# Reading a nanobody interface on NATD1

## How the starting design sits

The target is protein NATD1 from Drosophilinae, possibly just one domain of it, and the binder is a nanobody.

Target sequence: MNYALGLGEERSYGTHIVIRHTRDRFYTDINEIRAELQYTIRDGVMTIRSTNVPKELGGHGIGKLLAKAALDYALLNGQFIVIKCRFVQYYIDKYEPQYAEYILK

Starting nanobody: QVQLQESGGGLVQSGGSLRLSCAASRNFSFGVTAGWYRQAPGNQRELVASIMRNGNTKYVDSVKGRFTISRDIAENTVYLQMNSLNPEDTAVYYCKGSTFRGGDLVAYWGKGTQVTVSS

Here is the predicted structure of the unmutated complex.
């Protein structure tokens, strides 16, 4: 099932980025280089474990898109969230504090 | 315009029960997340209980076992059953609903309903 967030042409990044996901990660491939966020789901809880954006893809906000995709997916599937990833915690604290109430611990 | 309306507040004696209701206007659905918050005079608004899309719930420790949040998606209404009330539960109780608008998670709040627990 495709969980793309409908990232339209009106985004400030100047490119159309498609976020895809599997059972254990959200990812995007740009010029054959992959950026990804890894997670696990157990007992109604999504644990976000890591975010990896290669330097070649840096500076384009891809990490933020991966984080938002994962957080939105969790909420749409009724899952509370555990954060084991410094970047996603930073993203929530700085840009999206409204997700904080769904974070466990 | 999205509107959330709380009802069911009032004055109750210690040990009593109240059931709060929060009805949403038709341009909002409690199908994503909903919650109850409370604010006593001089304090910050605090989470009491929340309920997720699939029915998963979370409670602040002080109300566990006494309060139950529930939701009726078809009636677009969220409830808070409050049992074994004590004076420290006295506060204005606010309904909150969150949904996605334009790709963003947006929260809407009710106007609040007073709950007063006398000894």

All structures and binding effects here are computed, not measured. Numbering runs sequentially along each chain, without an antibody scheme. Target residues are always marked as such; all others belong to the nanobody.

The nanobody lies across a mostly helical surface. CDR3 covers the target's K68, D72, L75, L76, Q98 and Y99. CDR2 reaches the target's G78 loop and F80 strand, with M52 against target L75, G78, F80 and Y102. T33 in CDR1 also meets target Y102, while framework Y37 and CDR3's K96 engage target E101.

## CDR3 and the target's helices

What does S50T/F100R do? S50 in CDR2 only grazes target F80, while F100 in CDR3 rests against target D72 and L76.

Prediction: The pair is expected to hurt badly, and no reliable binding arrangement emerges. Arginine could in principle pair with the aspartate, but probably covers the leucine less well than a ring.

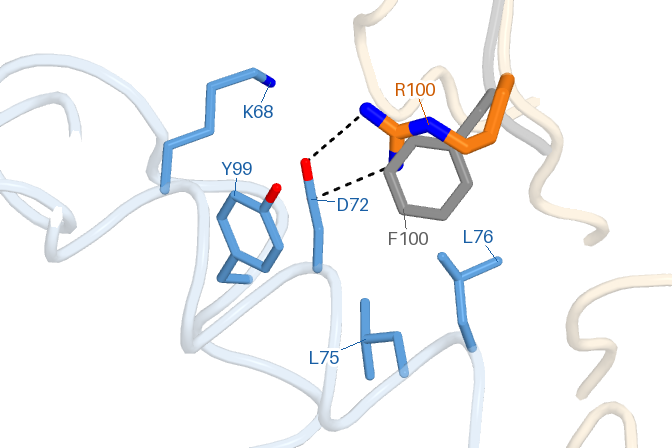
F100R beside target D72 and L76, with the old side chain gray, the new one orange and target residues blue. Dashes in these pictures mark polar contacts in a single prediction; a bond that most other predictions lack is treated as absent in the text.

How about T33I/F100A? T33 touches target Y102 and hydrogen-bonds to it; F100 covers target D72 and L76.

Prediction: This should hurt severely, leaving the placement uncertain. Isoleucine lacks the hydroxyl and alanine lacks the ring, so either loss could matter.

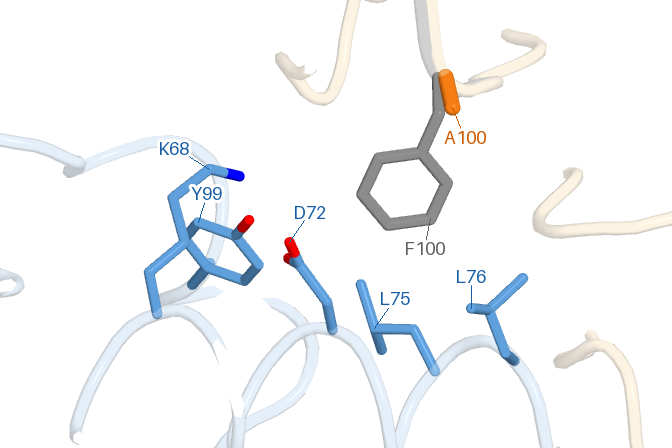
F100A overlaid on the earlier pose, near target D72 and L76.

What follows from F100N/G103Q? Alongside F100's helix contact, G103 hydrogen-bonds through its backbone to target K68.

Prediction: Expect it to hurt greatly, with no dependable docking. Asparagine is a poor partner for leucine, and glutamine may restrict a loop shape that glycine allows.

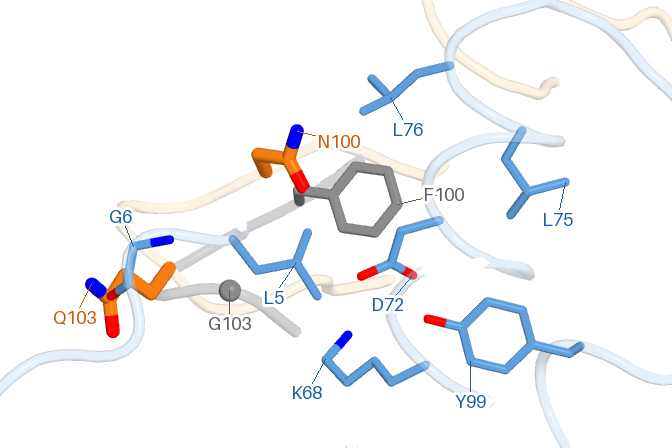
F100N/G103Q overlaid on the earlier pose, near target K68, D72 and L76.

How does K96F/F100Y fare? K96 forms a salt bridge with target E101, and F100 lies on target D72 and L76.

Prediction: It is expected to hurt a great deal, and the complex is unresolved. Tyrosine keeps the ring, so the missing salt bridge is a plausible cause, though the added hydroxyl may contribute.

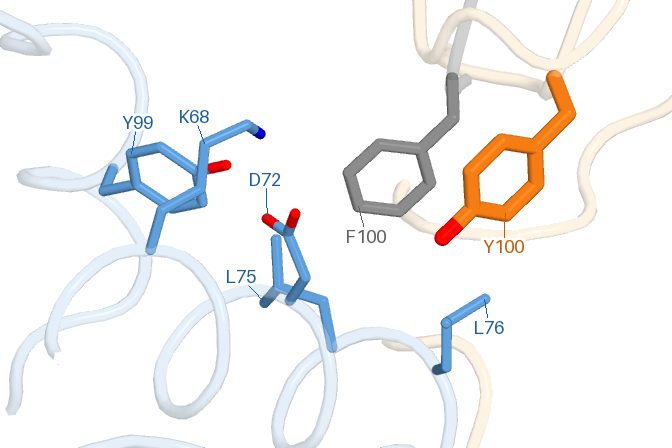
F100Y overlaid on the earlier pose, near target D72 and L76.

What happens with S50P/L105P? S50 skims target F80. L105 in CDR3 nestles among target L75, Q98 and Y99, with a backbone hydrogen bond to that glutamine.

Prediction: The prolines should hurt heavily; no credible pose remains. Proline constrains the backbone and lacks an amide hydrogen, so either could distort the fold.

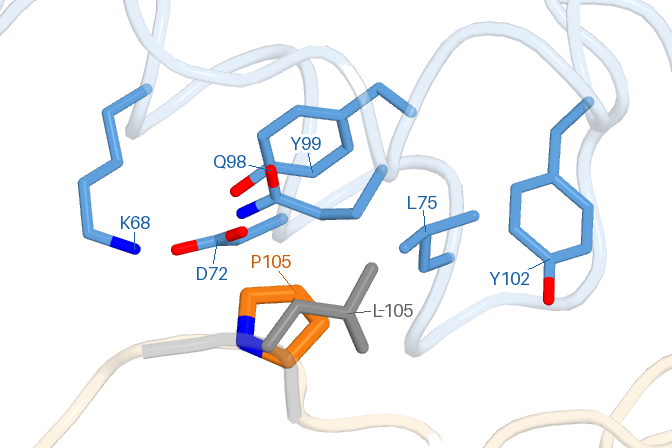
L105P near target L75, Q98 and Y99.

And F100I/G103N? Again, these positions touch target D72 and L76, and target K68, respectively.

Prediction: This is expected to hurt, though less drastically. I100 keeps both partners, and N103 keeps the backbone bond while adding a hydrogen bond to target R11. Despite gains at V32 and N54, R53 loses its packing against target L76, and L105 its bond to target Q98. A nonpolar isoleucine may partly stand in for the ring.

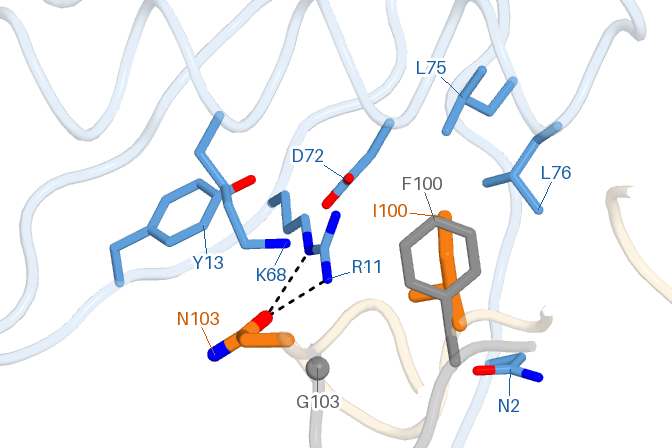
F100I/G103N near target R11, K68, D72 and L76.

Where does T57R/G103L lead? T57 in CDR2 brushes target F80, and G103's backbone binds target K68.

Prediction: It too should hurt. Both contacts persist and a few appear elsewhere, but the hydrogen bonds from T33 to target Y102 and L105 to target Q98 disappear. The nanobody may settle slightly differently.

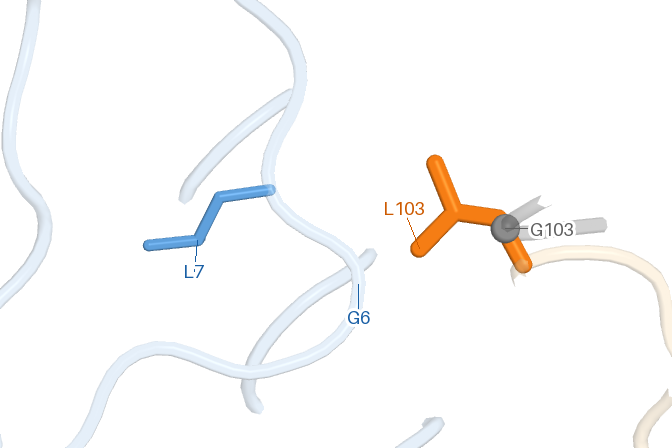
G103L near target G6 and L7.

What of N54R/F100W? N54 in CDR2 sits against target G78, and F100 against target D72 and L76.

Prediction: Together they are expected to hurt sharply, with no trustworthy placement. Both side chains grow, so crowding is plausible. The starting design remains the best design so far.

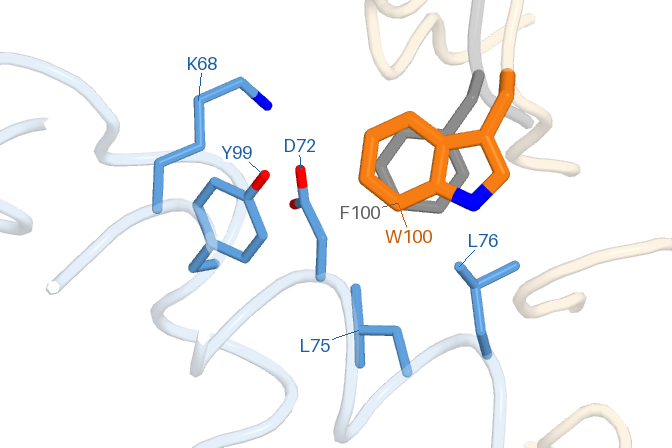
F100W overlaid on the earlier pose, near target D72 and L76.

## CDR1 and the target's Y102

What comes of T33N/A34G? T33 contacts and hydrogen-bonds to target Y102; A34 has no lasting target contact.

Prediction: The pair is expected to help, and becomes the best design so far. N33 still touches the tyrosine without the hydrogen bond, and G34 has no steady partner. V32 now meets target L75 and Y102, and L105 reaches target Y102 while losing its bond to target Q98. CDR1 may fit more snugly, but neither replacement can be credited alone.

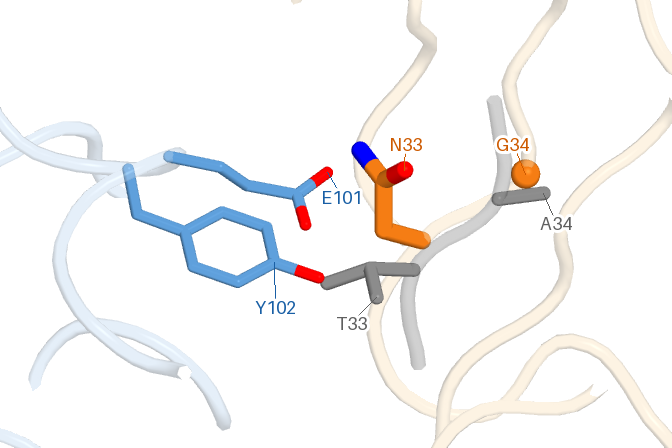
T33N/A34G near target E101 and Y102.

From there, what does N33S/T57Y do? N33 leans on target Y102, and T57 scarcely reaches target F80.

Prediction: This should help as well, and both replacements are carried forward with G34. S33 restores the hydrogen bond to target Y102, while Y57 stays marginal. A small hydroxyl side chain seems well suited to this tyrosine.

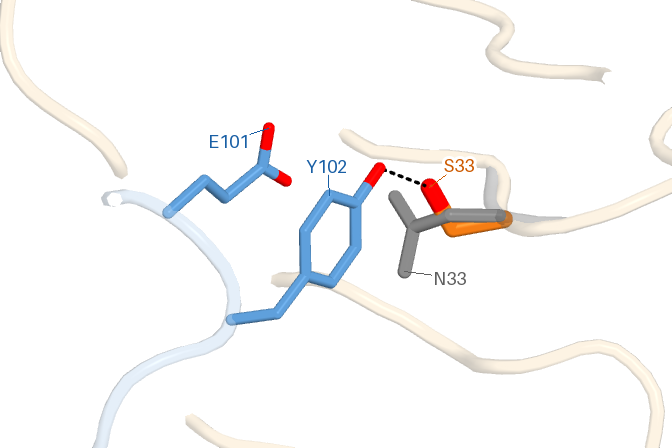
N33S near target E101 and Y102.

## The CDR2 flank and neighbouring loops

How does K58L/G103K compare? K58 in CDR2 lies along target F80 and hydrogen-bonds to target E101's backbone; G103 binds target K68.

Prediction: It is expected to hurt badly, leaving no convincing complex. Leucine cannot make lysine's hydrogen bond, and K103 might repel target K68.

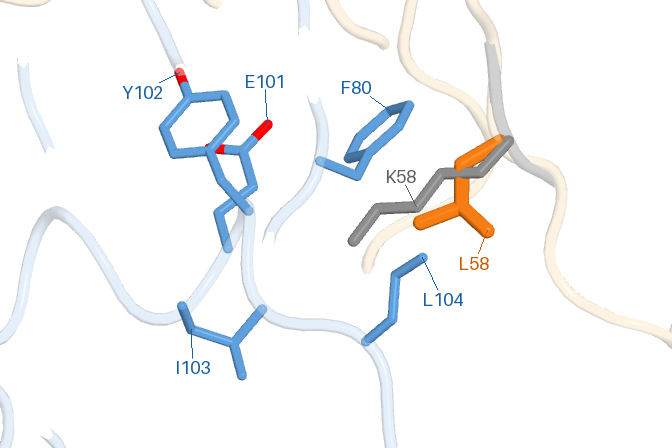
K58L overlaid on the earlier pose, near target F80 and E101.

What about Y57T/D104T? Y57 grazes target F80, and D104 in CDR3 has no steady partner.

Prediction: Little difference is expected, and neither replacement is kept. T57 is equally marginal and T104 gains no lasting contact. This suggests that serine 33 supplied the preceding gain, although D104T makes the comparison imperfect.

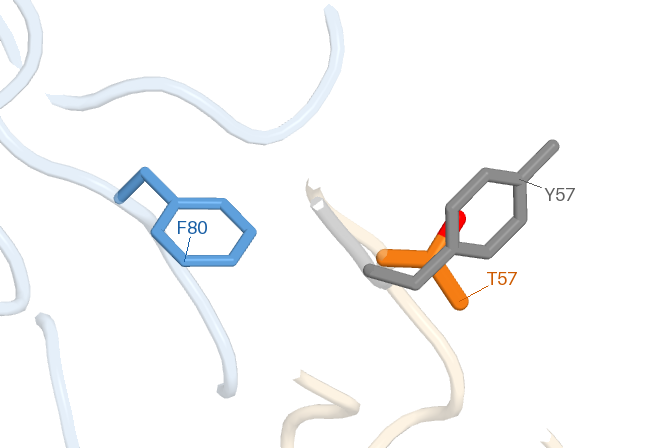
Y57T near target F80.

What does F100D/G103A bring? F100 now covers target L75 as well as D72 and L76, and G103 holds target K68.

Prediction: It should hurt greatly, with the docking left in doubt. Aspartate would put a negative charge beside target D72 and two leucines, probably an unfavorable setting.

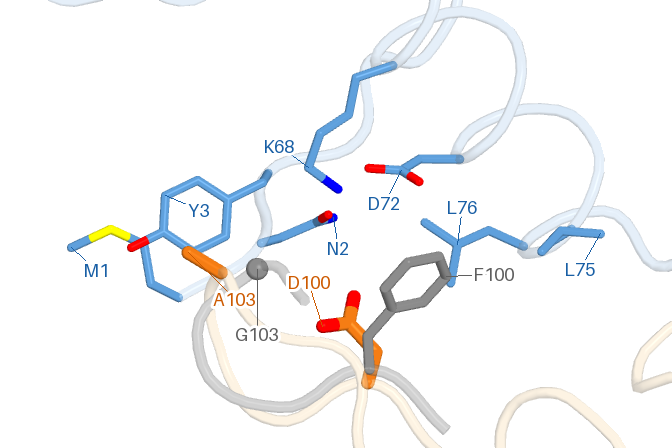
F100D/G103A overlaid on the earlier pose, near target K68, D72, L75 and L76.

And V32M/K58E? V32 in CDR1 fits against target L75 and Y102; K58 meets target F80 and the backbone of target E101.

Prediction: Expect this to hurt severely. M32 only brushes target L75 and L76. E58 touches target F80 and L104 but loses the hydrogen bond, and new contacts at S50 and K96 do not compensate. Glutamate cannot donate to a backbone carbonyl, and methionine may be too long for valine's place.

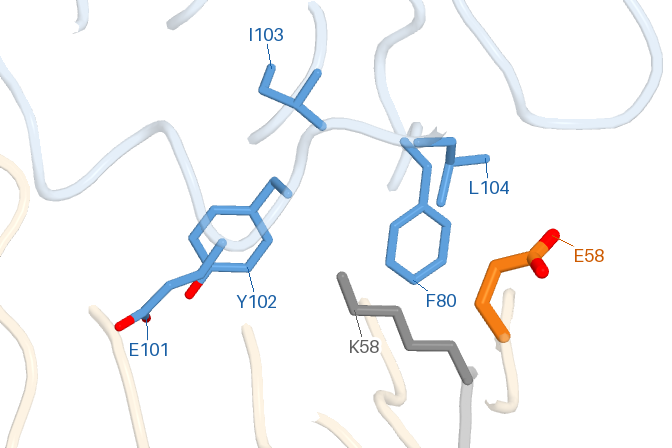
K58E near target F80, E101 and L104.

What results from R53I/L105T? R53 in CDR2 rests on target L76 and hydrogen-bonds to its backbone. L105 contacts target L75, Q98, Y99 and Y102.

Prediction: The pair is expected to hurt heavily, and no reliable pose is found. Isoleucine cannot supply arginine's bond, while threonine probably underfills a largely nonpolar hollow.

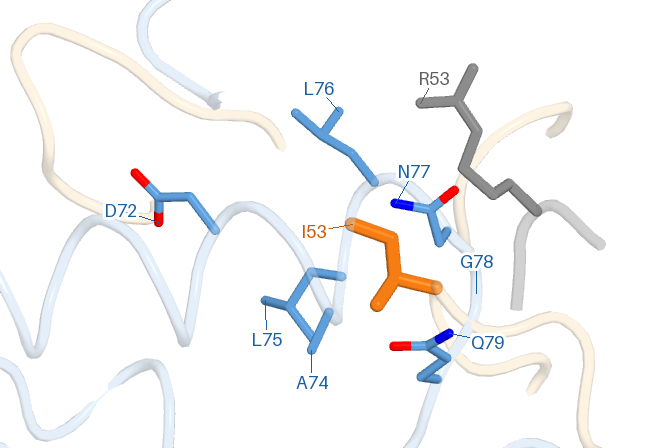
R53I overlaid on the earlier pose, near target L76, N77 and G78.

How does S33E/N56L fare? S33 hydrogen-bonds to target Y102. N56 in CDR2 bonds to target G78's backbone and touches target F80.

Prediction: This should hurt a great deal; the placement becomes uncertain. Leucine gives up a hydrogen bond, and glutamate brings bulk and like charge near target E101, either of which could be responsible.

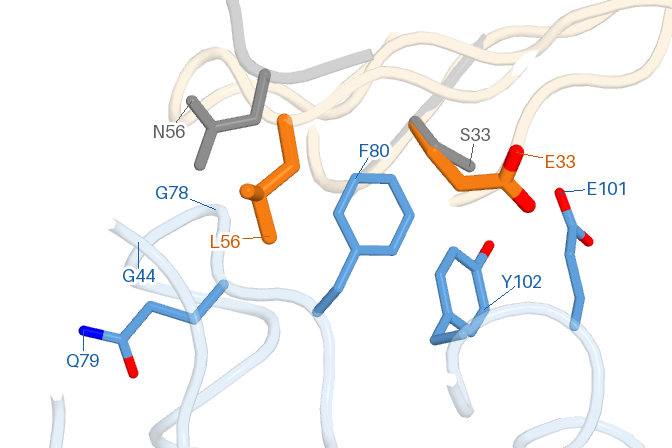
S33E/N56L overlaid on the earlier pose, near target G78, F80, E101 and Y102.

What happens with K58Y/F100E? K58 links target F80 and E101, while F100 spans target D72, L75 and L76.

Prediction: It is expected to hurt sharply. Y58 keeps target F80 but loses the backbone bond. E100 leaves the helix patch and touches target M1, perhaps repelled by target D72.

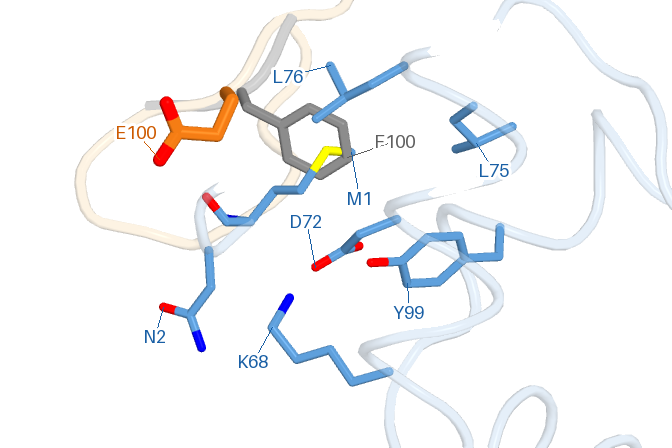
F100E near target M1, D72, L75 and L76.

What of S33I/R53K? S33 hydrogen-bonds to target Y102, and R53 holds target L76 through both packing and a backbone bond.

Prediction: These should hurt badly. I33 touches target L75 and Y102 without a hydrogen bond, and K53 has no steady contact. V32 loses target Y102 and M52 loses target L75. Isoleucine may crowd its neighbours, and positive charge alone seems insufficient at 53.

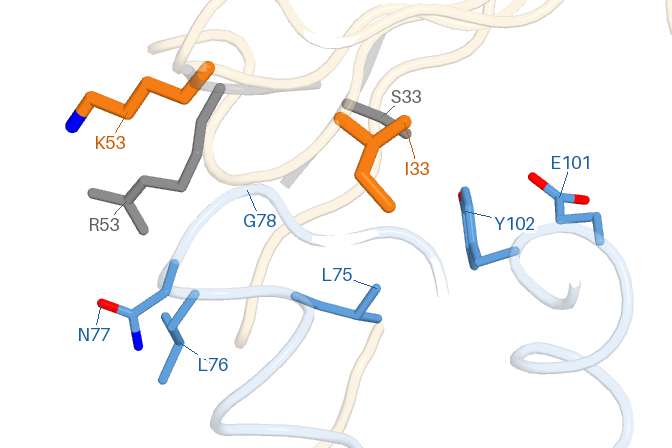
S33I/R53K near target L75, L76 and Y102.

What does G102S/D104T do? Neither CDR3 residue has a lasting target contact.

Prediction: Binding should be about the same, and the pair is not kept. Neither new side chain finds a steady partner, which probably explains the indifference.

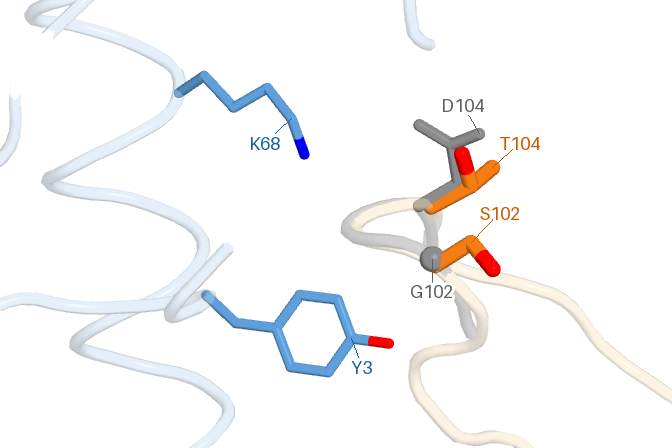
G102S/D104T near target Y3 and K68.

## The assembled interface

The best design overall carries T33S/A34G/T57Y. It is predicted to bind far better than the start, with a confidently modelled interface in which S98 also hydrogen-bonds to target Y102.

Final nanobody: QVQLQESGGGLVQSGGSLRLSCAASRNFSFGVSGGWYRQAPGNQRELVASIMRNGNYKYVDSVKGRFTISRDIAENTVYLQMNSLNPEDTAVYYCKGSTFRGGDLVAYWGKGTQVTVSS

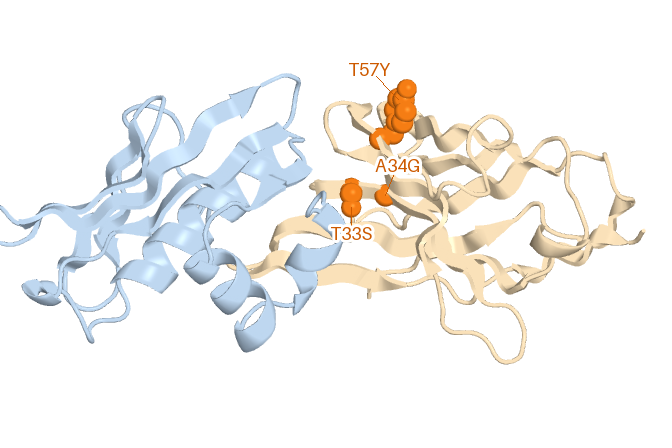
The final complex, with the target pale blue, the nanobody pale orange and changed side chains as orange spheres.

## What this target wants

The predictions favor nonpolar cover for target L75, L76 and Y102, supplied by V32, M52, F100 and L105. At 33 they favor a small polar residue, preferably serine, here accompanied by G34.

Around that core, they favor keeping the polar anchors: R53, N54 and N56 along the backbone of target residues 76 to 78, Y37, K58 and K96 at target E101, and glycine at 103 beside target K68. Positions 57, 102 and 104 look tolerant of the replacements that appear in the neutral trials.

Because replacements come in pairs, individual blame remains uncertain. Still, the predictions argue against charged or small residues at 100, isoleucine or glutamate at 33, proline or threonine at 105, and giving up the hydrogen-bonding side chains at 53 and 58.